The target was a ribonuclease P protein component from Flavobacteriaceae: MKLTYNKTEKLKSKKEIEALFLKGKSVSAWPLRLVYLKNEKTNKVGVSVSKRNFKLAVDRIRIKRLLREAYRLNKTFLKDNNIEGFSFMILYNNKEMPDFNLINSKVKTLFTKFNDQNSKVKE

The starting binder was a nanobody (VHH): QLQLVESGGGLVQAGGSLRLSCTASGSADRLGWFRQGPGKEREFVAVILWNAGSPYYVDSVKGRFTISRDNAKNTLYLQMNSLKSEDTAVYYCAAVVQRSDRTTVYWGKGTRVTVSS

Structure prediction before any mutation:
Amino acid sequence: MKLTYNKTEKLKSKKEIEALFLKGKSVSAWPLRLVYLKNEKTNKVGVSVSKRNFKLAVDRIRIKRLLREAYRLNKTFLKDNNIEGFSFMILYNNKEMPDFNLINSKVKTLFTKFNDQNSKVKE
Amino acid sequence: QLQLVESGGGLVQAGGSLRLSCTASGSADRLGWFRQGPGKEREFVAVILWNAGSPYYVDSVKGRFTISRDNAKNTLYLQMNSLKSEDTAVYYCAAVVQRSDRTTVYWGKGTRVTVSS
Repeated sequence: MKLTYNKTEKLKSKKEIEALFLKGKSVSAWPLRLVYLKNEKTNKVGVSVSKRNFKLAVDRIRIKRLLREAYRLNKTFLKDNNIEGFSFMILYNNKEMPDFNLINSKVKTLFTKFNDQNSKVKE
Repeated sequence: QLQLVESGGGLVQAGGSLRLSCTASGSADRLGWFRQGPGKEREFVAVILWNAGSPYYVDSVKGRFTISRDNAKNTLYLQMNSLKSEDTAVYYCAAVVQRSDRTTVYWGKGTRVTVSS
């Protein structure tokens, strides 16, 4: 099965970014932050690394790959907890180059916090 | 109450440059620039979803506009280069503050930018 982040980034439209900015909620697990919003469609995921903190494009691309890989390994958590129709942005906020174990651990923490905050709301 | 005051708008010839400033009375989680052109809906121009995250730009301004911030001055900037007539709009500074499970959006009153041929 091919899961490309090019498709995920194509689904990230001007309207979706605007909505995340104006209405999005967030949870944090340093050095990551998850900004999210219900979108009435399918789950869409973007990743972000600051040019201020990482001036070299190769470094930003590497961190983005780590974030996308951690998402892929943990996306079944979303399905298992009936989390559908959300736009997510995963932000890396530190100045130091991370390793995968750190990123993966913190993505798990972000999804757990997201679920705890959003599973308390009943239909 | 977060207050936002924009400045730096004016009349400029096509191909010219302009720098907008927005001074905030306090800090915010998310900051950005929006604009509303004649007969159009307000659209985002450049936003920072979180303090350390990379900015996102609408496609029509990529490579020409640069958003930046000075946290010591609580000021957001928009450097606008290679201006075109379609950039004519009222430009608004926006800030979003999240407190617990609620978000609040604060808007400035706007600053007018007119690009002439």

No binder was made or assayed, and all structures and binding effects were computed. Numbering runs sequentially along each chain, without an antibody scheme.

The site comprised a target helix (K14 to K23), neighbouring strands (including K25, S26, R33, V35, S48, M89 and L91) and loops (G24, V49 to N53, and N93). Binder R30, F34, V47, L49, A94 and V96 surrounded target F21, while binder F34, V105 and W107 covered target L22. Hydrogen bonds joined binder A52, S54 and Q98 to the strands and loops. Each variant was built from and compared with the template, the best design up to that point.

The first variant, G32K with G53Q, was predicted to destabilize the complex severely. The two glycines had made only glancing contact, G32 with target F21 and G53 with target S48, S50 and N93. The variant could not be placed reliably, perhaps because one or both sites lacked room for a long side chain.

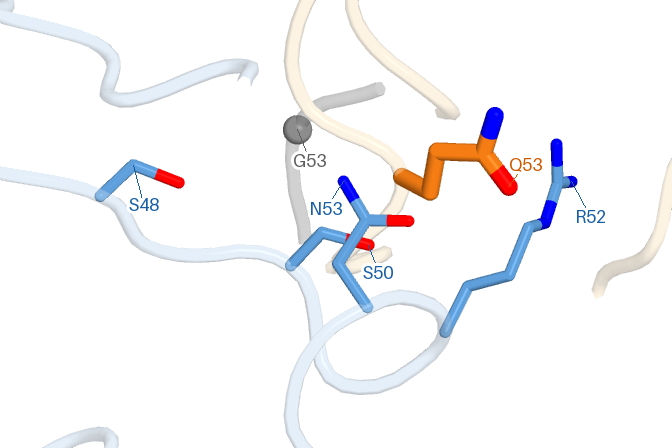
G53Q overlaid on the template's pose near target S48, S50, R52 and N53, with the old residue gray, the new one orange and the target blue. In every panel, a dashed line is a polar contact in that particular model; the description keeps to bonds found in a majority of the models.

R30V with S54R came out far behind in the prediction. R30 had rested against target F21 and hydrogen-bonded to the backbone of F21 and G24, while S54 had bonded to target S48, V49 and K51. No dependable binding mode emerged. Valine cannot form side-chain hydrogen bonds, and arginine may have been too long to stand in for serine.

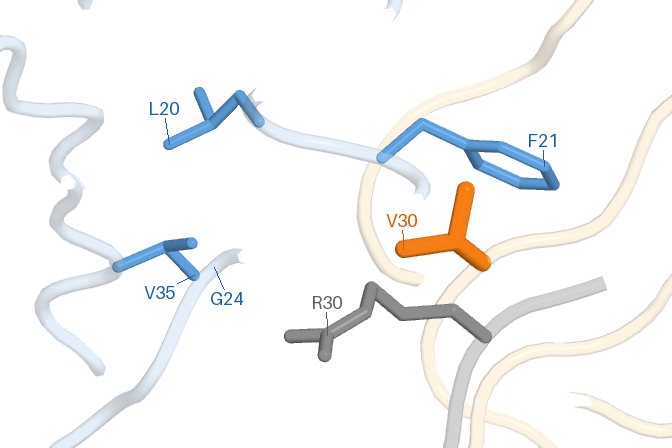
R30V beside target L20, F21, G24 and V35.

With V96L and Q98H, the modelled interaction got weaker. The larger L96 reached target L22 as well as F21, but H98 lost the glutamine's contact with target K25 and its hydrogen bond to the S26 backbone. That loss may have outweighed the added hydrophobic contact.

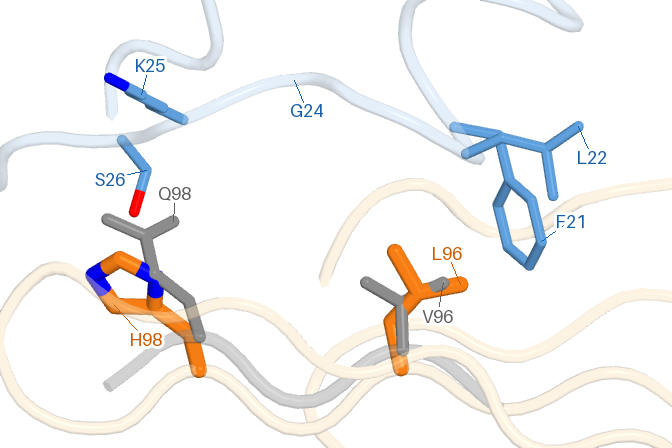
V96L and Q98H with target F21, L22, K25 and S26.

The combination of R30Q, A52H, Y56V and Q98E was predicted to diminish binding. Q30 kept the bond to target F21 but not to G24, and H52 touched target S50 without the former backbone hydrogen bond. V56 still met target I17. E98 gave up target K25 but added a bond to S26 and a salt bridge to R33, apparently too little to offset the losses.

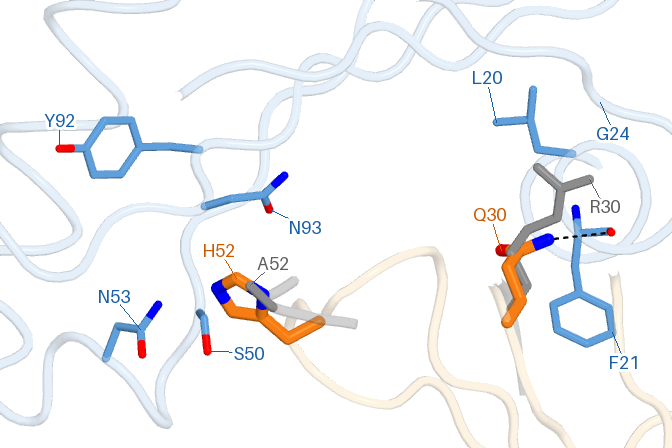
A52H and R30Q with target F21, G24, S50 and N93.

L49F with A52E left predicted binding essentially unchanged. The phenyl ring kept the leucine's contacts with target L20, F21 and M89 and extended to I17, V35 and L91. E52 formed a salt bridge with target R52, while binder A94 lost touch with target F21. The contacts did not explain why the broader interface brought no gain.

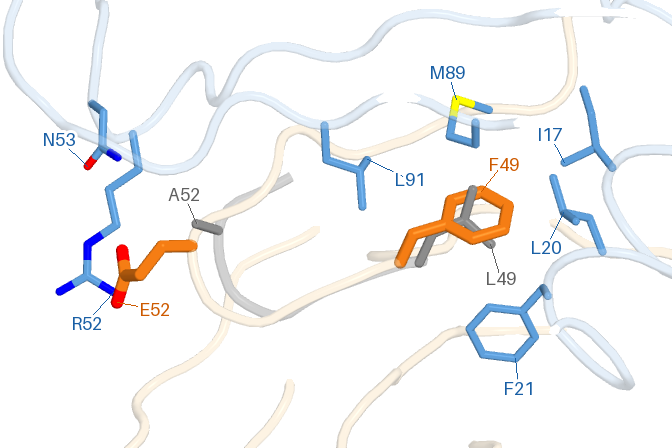
L49F and A52E among target I17, L20, F21, R52, M89 and L91.

The modelled interaction became much weaker with V47Y and Y56F. Binder Y47 added target I17 to its F21 contact, and F56 added target M89 to its I17 contact, but binder F44 parted from target K14. A ring in place of the compact valine may have crowded the helix and disturbed neighbouring packing.

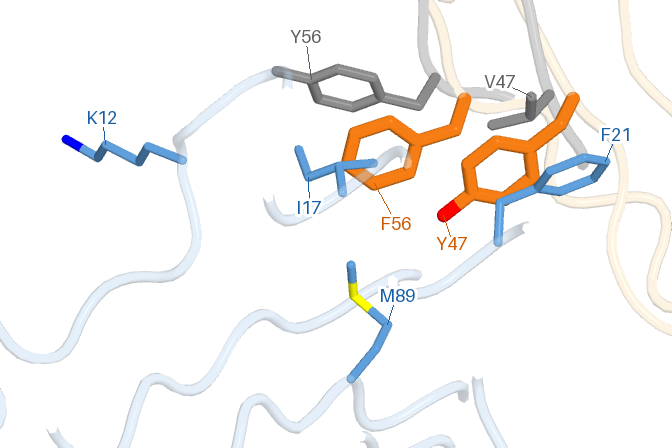
V47Y and Y56F near target I17, F21 and M89.

A variant carrying R30H, L49Y, D101N and T103R was predicted to destabilize the complex. H30 stayed against target F21 but lost the arginine's hydrogen bonds, and both N101 and binder Q98 fell away from target K25. New bonds to the target backbone formed from Y49 (to I17) and R103 (to F21, L22 and G24). Bonding to F21 and G24 from another position was thus not enough to rescue this combination.

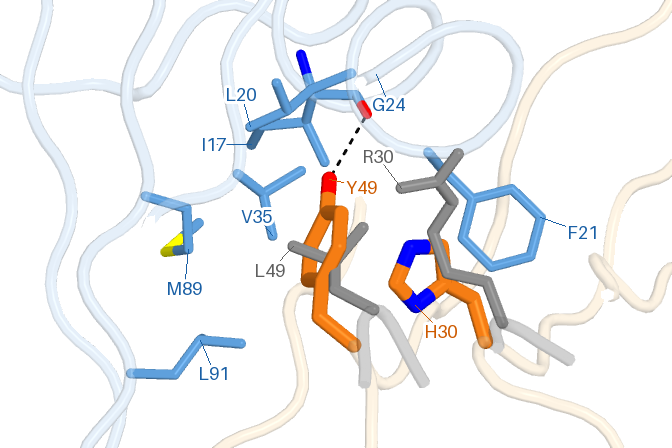
L49Y and R30H with target I17, L20, F21, G24 and M89.

A94D together with T103N was predicted to diminish binding sharply. A94 had lain against target F21, whereas T103 had only grazed target L22, K23 and G24. The variant's position on the target was uncertain. Burying a carboxylate beside a phenyl ring is costly, making A94D the likelier cause, although it was not tried alone.

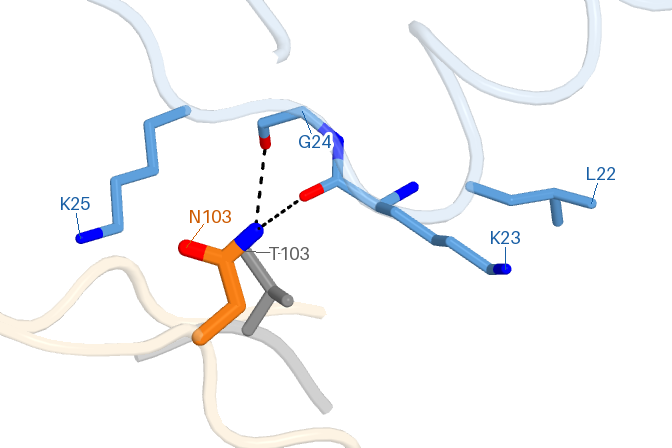
T103N beside target L22, K23, G24 and K25.

S54T with Q98E came out level with the template in the prediction. T54 gained a side-chain hydrogen bond to target S48 and lost the one to the K51 backbone. E98 preserved the glutamine's contacts and added packing and a hydrogen bond with target S26. The replacements may each have been neutral, or their effects may have cancelled.

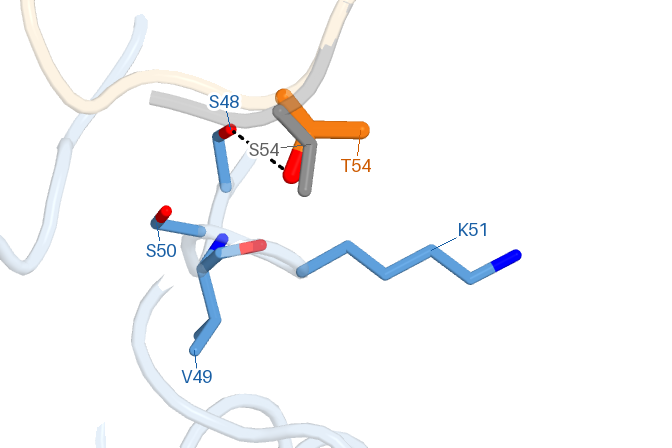
S54T alongside target S48, V49, S50 and K51.

Introducing R30M, G32Y, W50Y and A52L made the modelled interaction far weaker, and no trustworthy arrangement of the complex was found. Methionine could not reproduce the bonds from R30 to the target backbone, and Y32 put a large ring where glycine had skimmed target F21. Either could have contributed, as could disturbing W50 at target R33 or A52 at target S50 and N93.

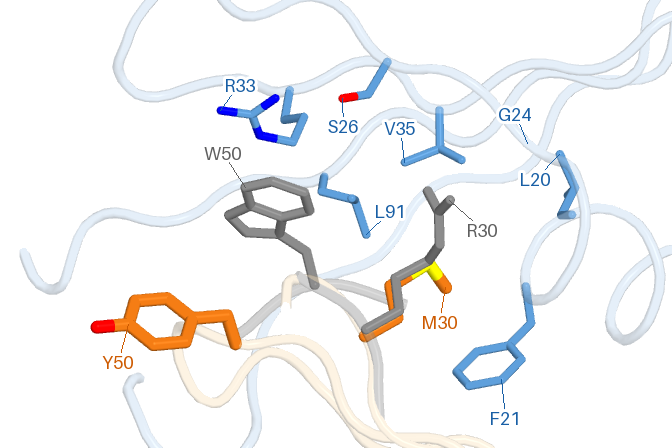
R30M and W50Y overlaid on the template's pose, with target F21, G24, R33 and L91.

V47Y paired with Q98Y was predicted to destabilize the complex greatly. Y47 again contacted target I17 and F21, and this time binder A94 lost its hold on F21. Y98 remained against target K25 without the bond to the S26 backbone. Both variants with Y47 had now fared badly, which suggested a poor fit without isolating it.

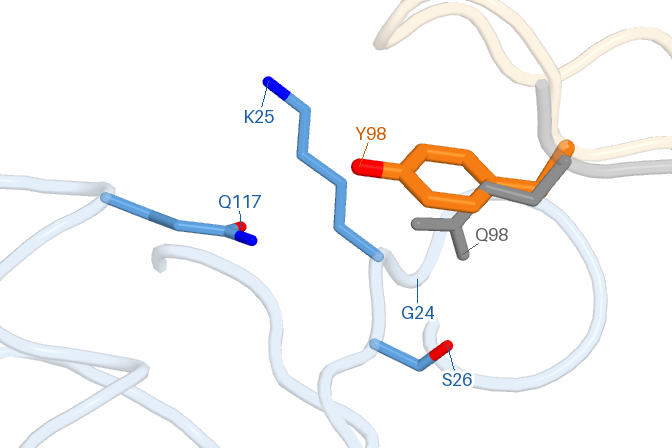
Q98Y near target G24, K25, S26 and Q117.

The variant with V47W and N51D came out behind in the prediction. W47 spread over target I17, L20 and F21, while binder F44 lost contact with target K14. Neither residue at binder position 51 engaged the target consistently. As with tyrosine, a ring at position 47 coincided with a lost contact elsewhere on the helix, consistent with crowding.

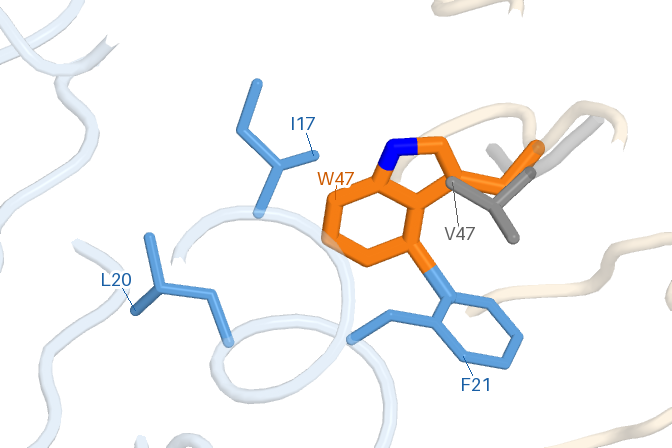
V47W against target I17, L20 and F21.

Q98E combined with T103V was predicted to boost binding, and both replacements entered the template. E98 lay against target K25 and S26 and hydrogen-bonded to both the backbone and side chain of S26. Where threonine had made only marginal contact, V103 settled against target K23 and K25, its extra methyl group plausibly suiting the aliphatic stems of these lysines. The earlier neutral result for Q98E with S54T hinted that the valine mattered, alone or with the glutamate.

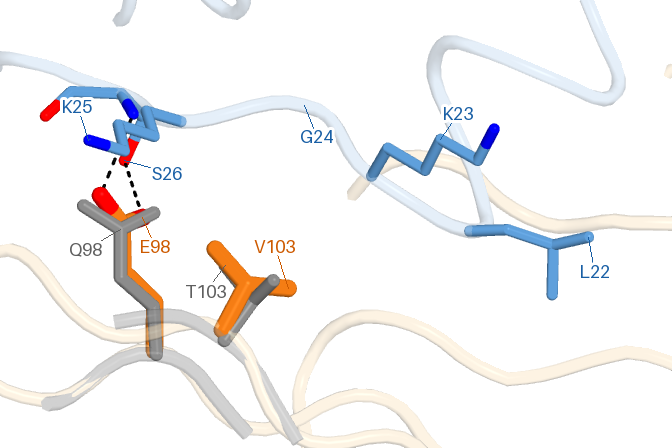
Q98E and T103V with target K23, G24, K25 and S26.

On this template, I48Y with A52H weakened the modelled interaction. Y48, like the isoleucine, scarcely reached target F21. H52 hydrogen-bonded to target S48 and N93 and contacted V49, L91 and Y92, but a bond between its backbone and that of target S50 disappeared. Binder V103 also lost target K23. Accommodating the larger residues may have shifted the binder at the expense of existing contacts.

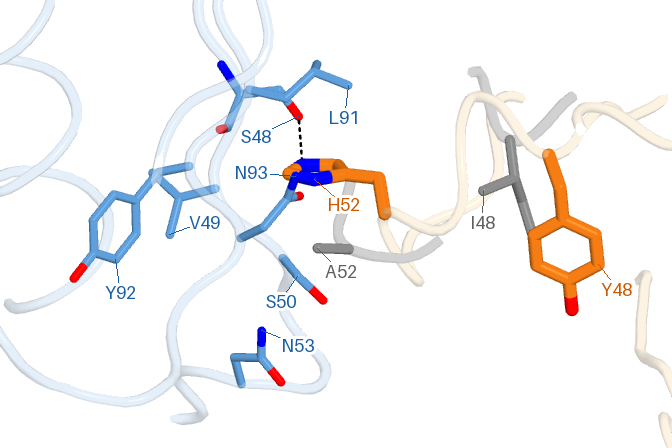
A52H and I48Y with target S48, V49, S50, L91, Y92 and N93.

L49F with S54N made no appreciable difference to predicted binding. F49 again covered more hydrophobic surface, adding target I17 and L91. However, N54 merely brushed target S48 and V49, to which the serine had hydrogen-bonded, and binder A94 lost contact with target F21. Better packing may have been offset by the missing bonds.

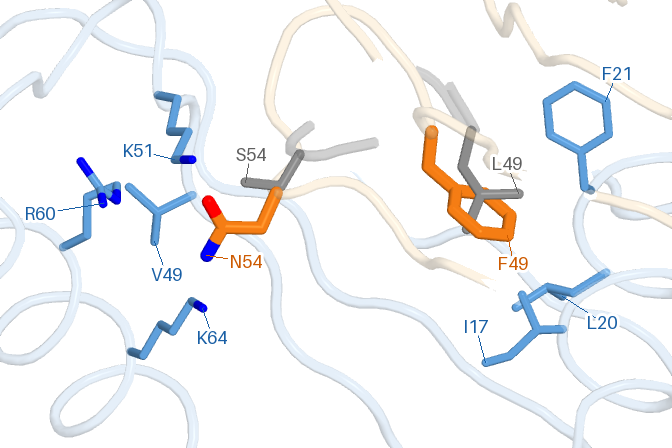
L49F and S54N with target I17, L20, F21, V49 and K51.

The set G32S, W50Y, G53T and A94Y fell far behind in the prediction and yielded no credible binding geometry. In the template, G32 and A94 had bordered target F21, W50 had contacted target R33 and L91, and G53 had lain near target S48, S50 and L91. Enlarging three small residues so close to the target probably obstructed the fit, although their individual roles were unresolved.

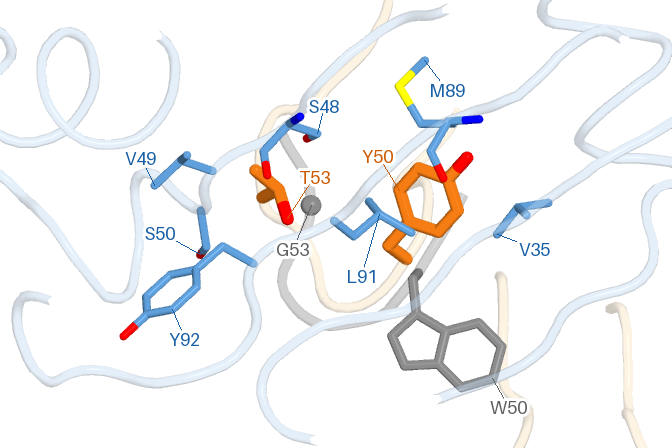
W50Y and G53T overlaid on the template's pose, with target V35, S48, S50, M89 and L91.

Together, L49F, W50S, S54N and P55A were predicted to stabilize the complex greatly, and all four were carried into the template. F49 spanned target I17, L20, F21, V35, M89 and L91. N54 now hydrogen-bonded to the backbone and side chain of target S48 and lay against L91, while binder S50 and A55 made only light contact. Further hydrogen bonds linked binder F44, N51 and Y56 to target E18, R52 and V47, respectively.

Because L49F with S54N had been neutral on the same template, the gain depended on adding W50S, P55A or both. Removing a bulky indole or a rigid proline may have let the binder loop settle against the target strand.

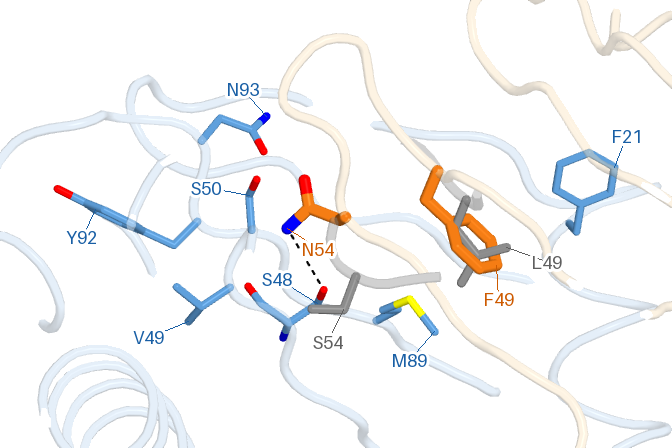
L49F and S54N with target F21, S48, V49, S50 and M89.

A52G, combined with the reversions F49L, A55P and E98Q, was predicted to diminish binding. L49 no longer reached target I17, V35 or L91, and G52 lost the hydrogen bond to target S50. Q98 lacked the salt bridge that E98 made with target R33 in this template, although binder D29 formed one instead. P55 had no lasting contact, and binder N51 and N54 lost their bonds to target R52 and the S48 backbone, respectively. The setback could not be assigned to any single replacement.

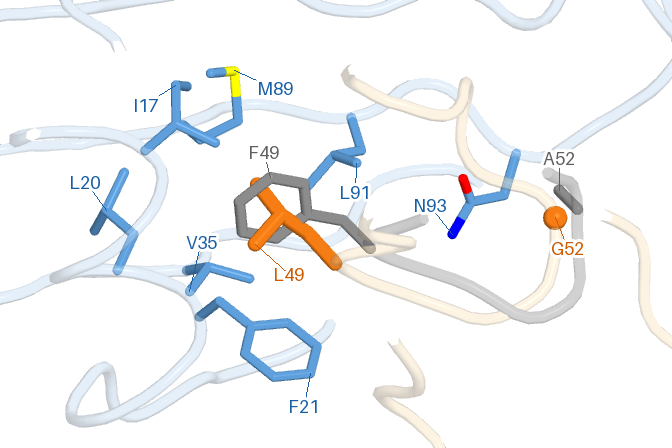
F49L and A52G with target I17, L20, F21, V35, M89, L91 and N93.

The best design overall carried L49F, W50S, S54N, P55A, Q98E and T103V. It came out far ahead of the starting nanobody in the prediction, with a confidently modelled interface.

Its sequence was: QLQLVESGGGLVQAGGSLRLSCTASGSADRLGWFRQGPGKEREFVAVIFSNAGNAYYVDSVKGRFTISRDNAKNTLYLQMNSLKSEDTAVYYCAAVVERSDRVTVYWGKGTRVTVSS

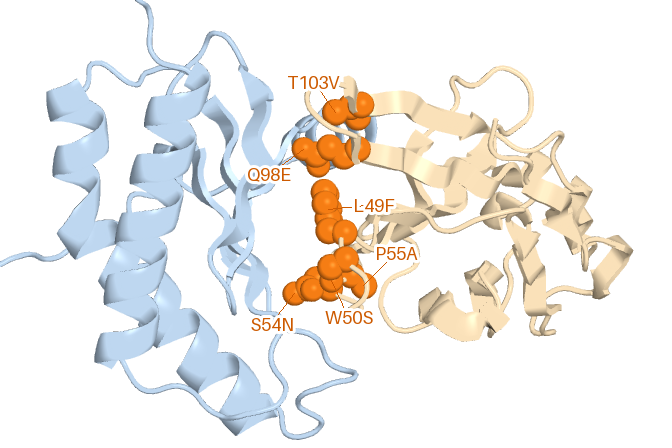
The whole final complex, with the target pale blue, the binder pale orange and side chains that differ from the start as orange spheres.

The predictions favored a binder that enclosed target F21 and L22 in hydrophobic side chains and secured the edges of the site with polar contacts. Binder F34, V47, F49, V96, V105 and W107 formed that core, with F49 bridging helix and strands. Binder E43, F44 and V58 met target K14, though they were never varied. At the edges, the preferred combination had arginine at 30 for the target backbone around F21, glutamate at 98 for target S26 and R33, and valine at 103 against target K23 and K25. Binder A52, N54 and Y56 bonded along target V47 to S50, with N54 engaging once binder positions 50 and 55 held serine and alanine.

The predictions disfavored variants that replaced R30, put an aromatic ring at binder position 47 or 98, or enlarged G32, G53 or A94, although each such change was accompanied by others. Extra contacts alone were a poor guide: the favored design kept small residues where space appeared tight and added packing while maintaining hydrogen bonding to the target backbone.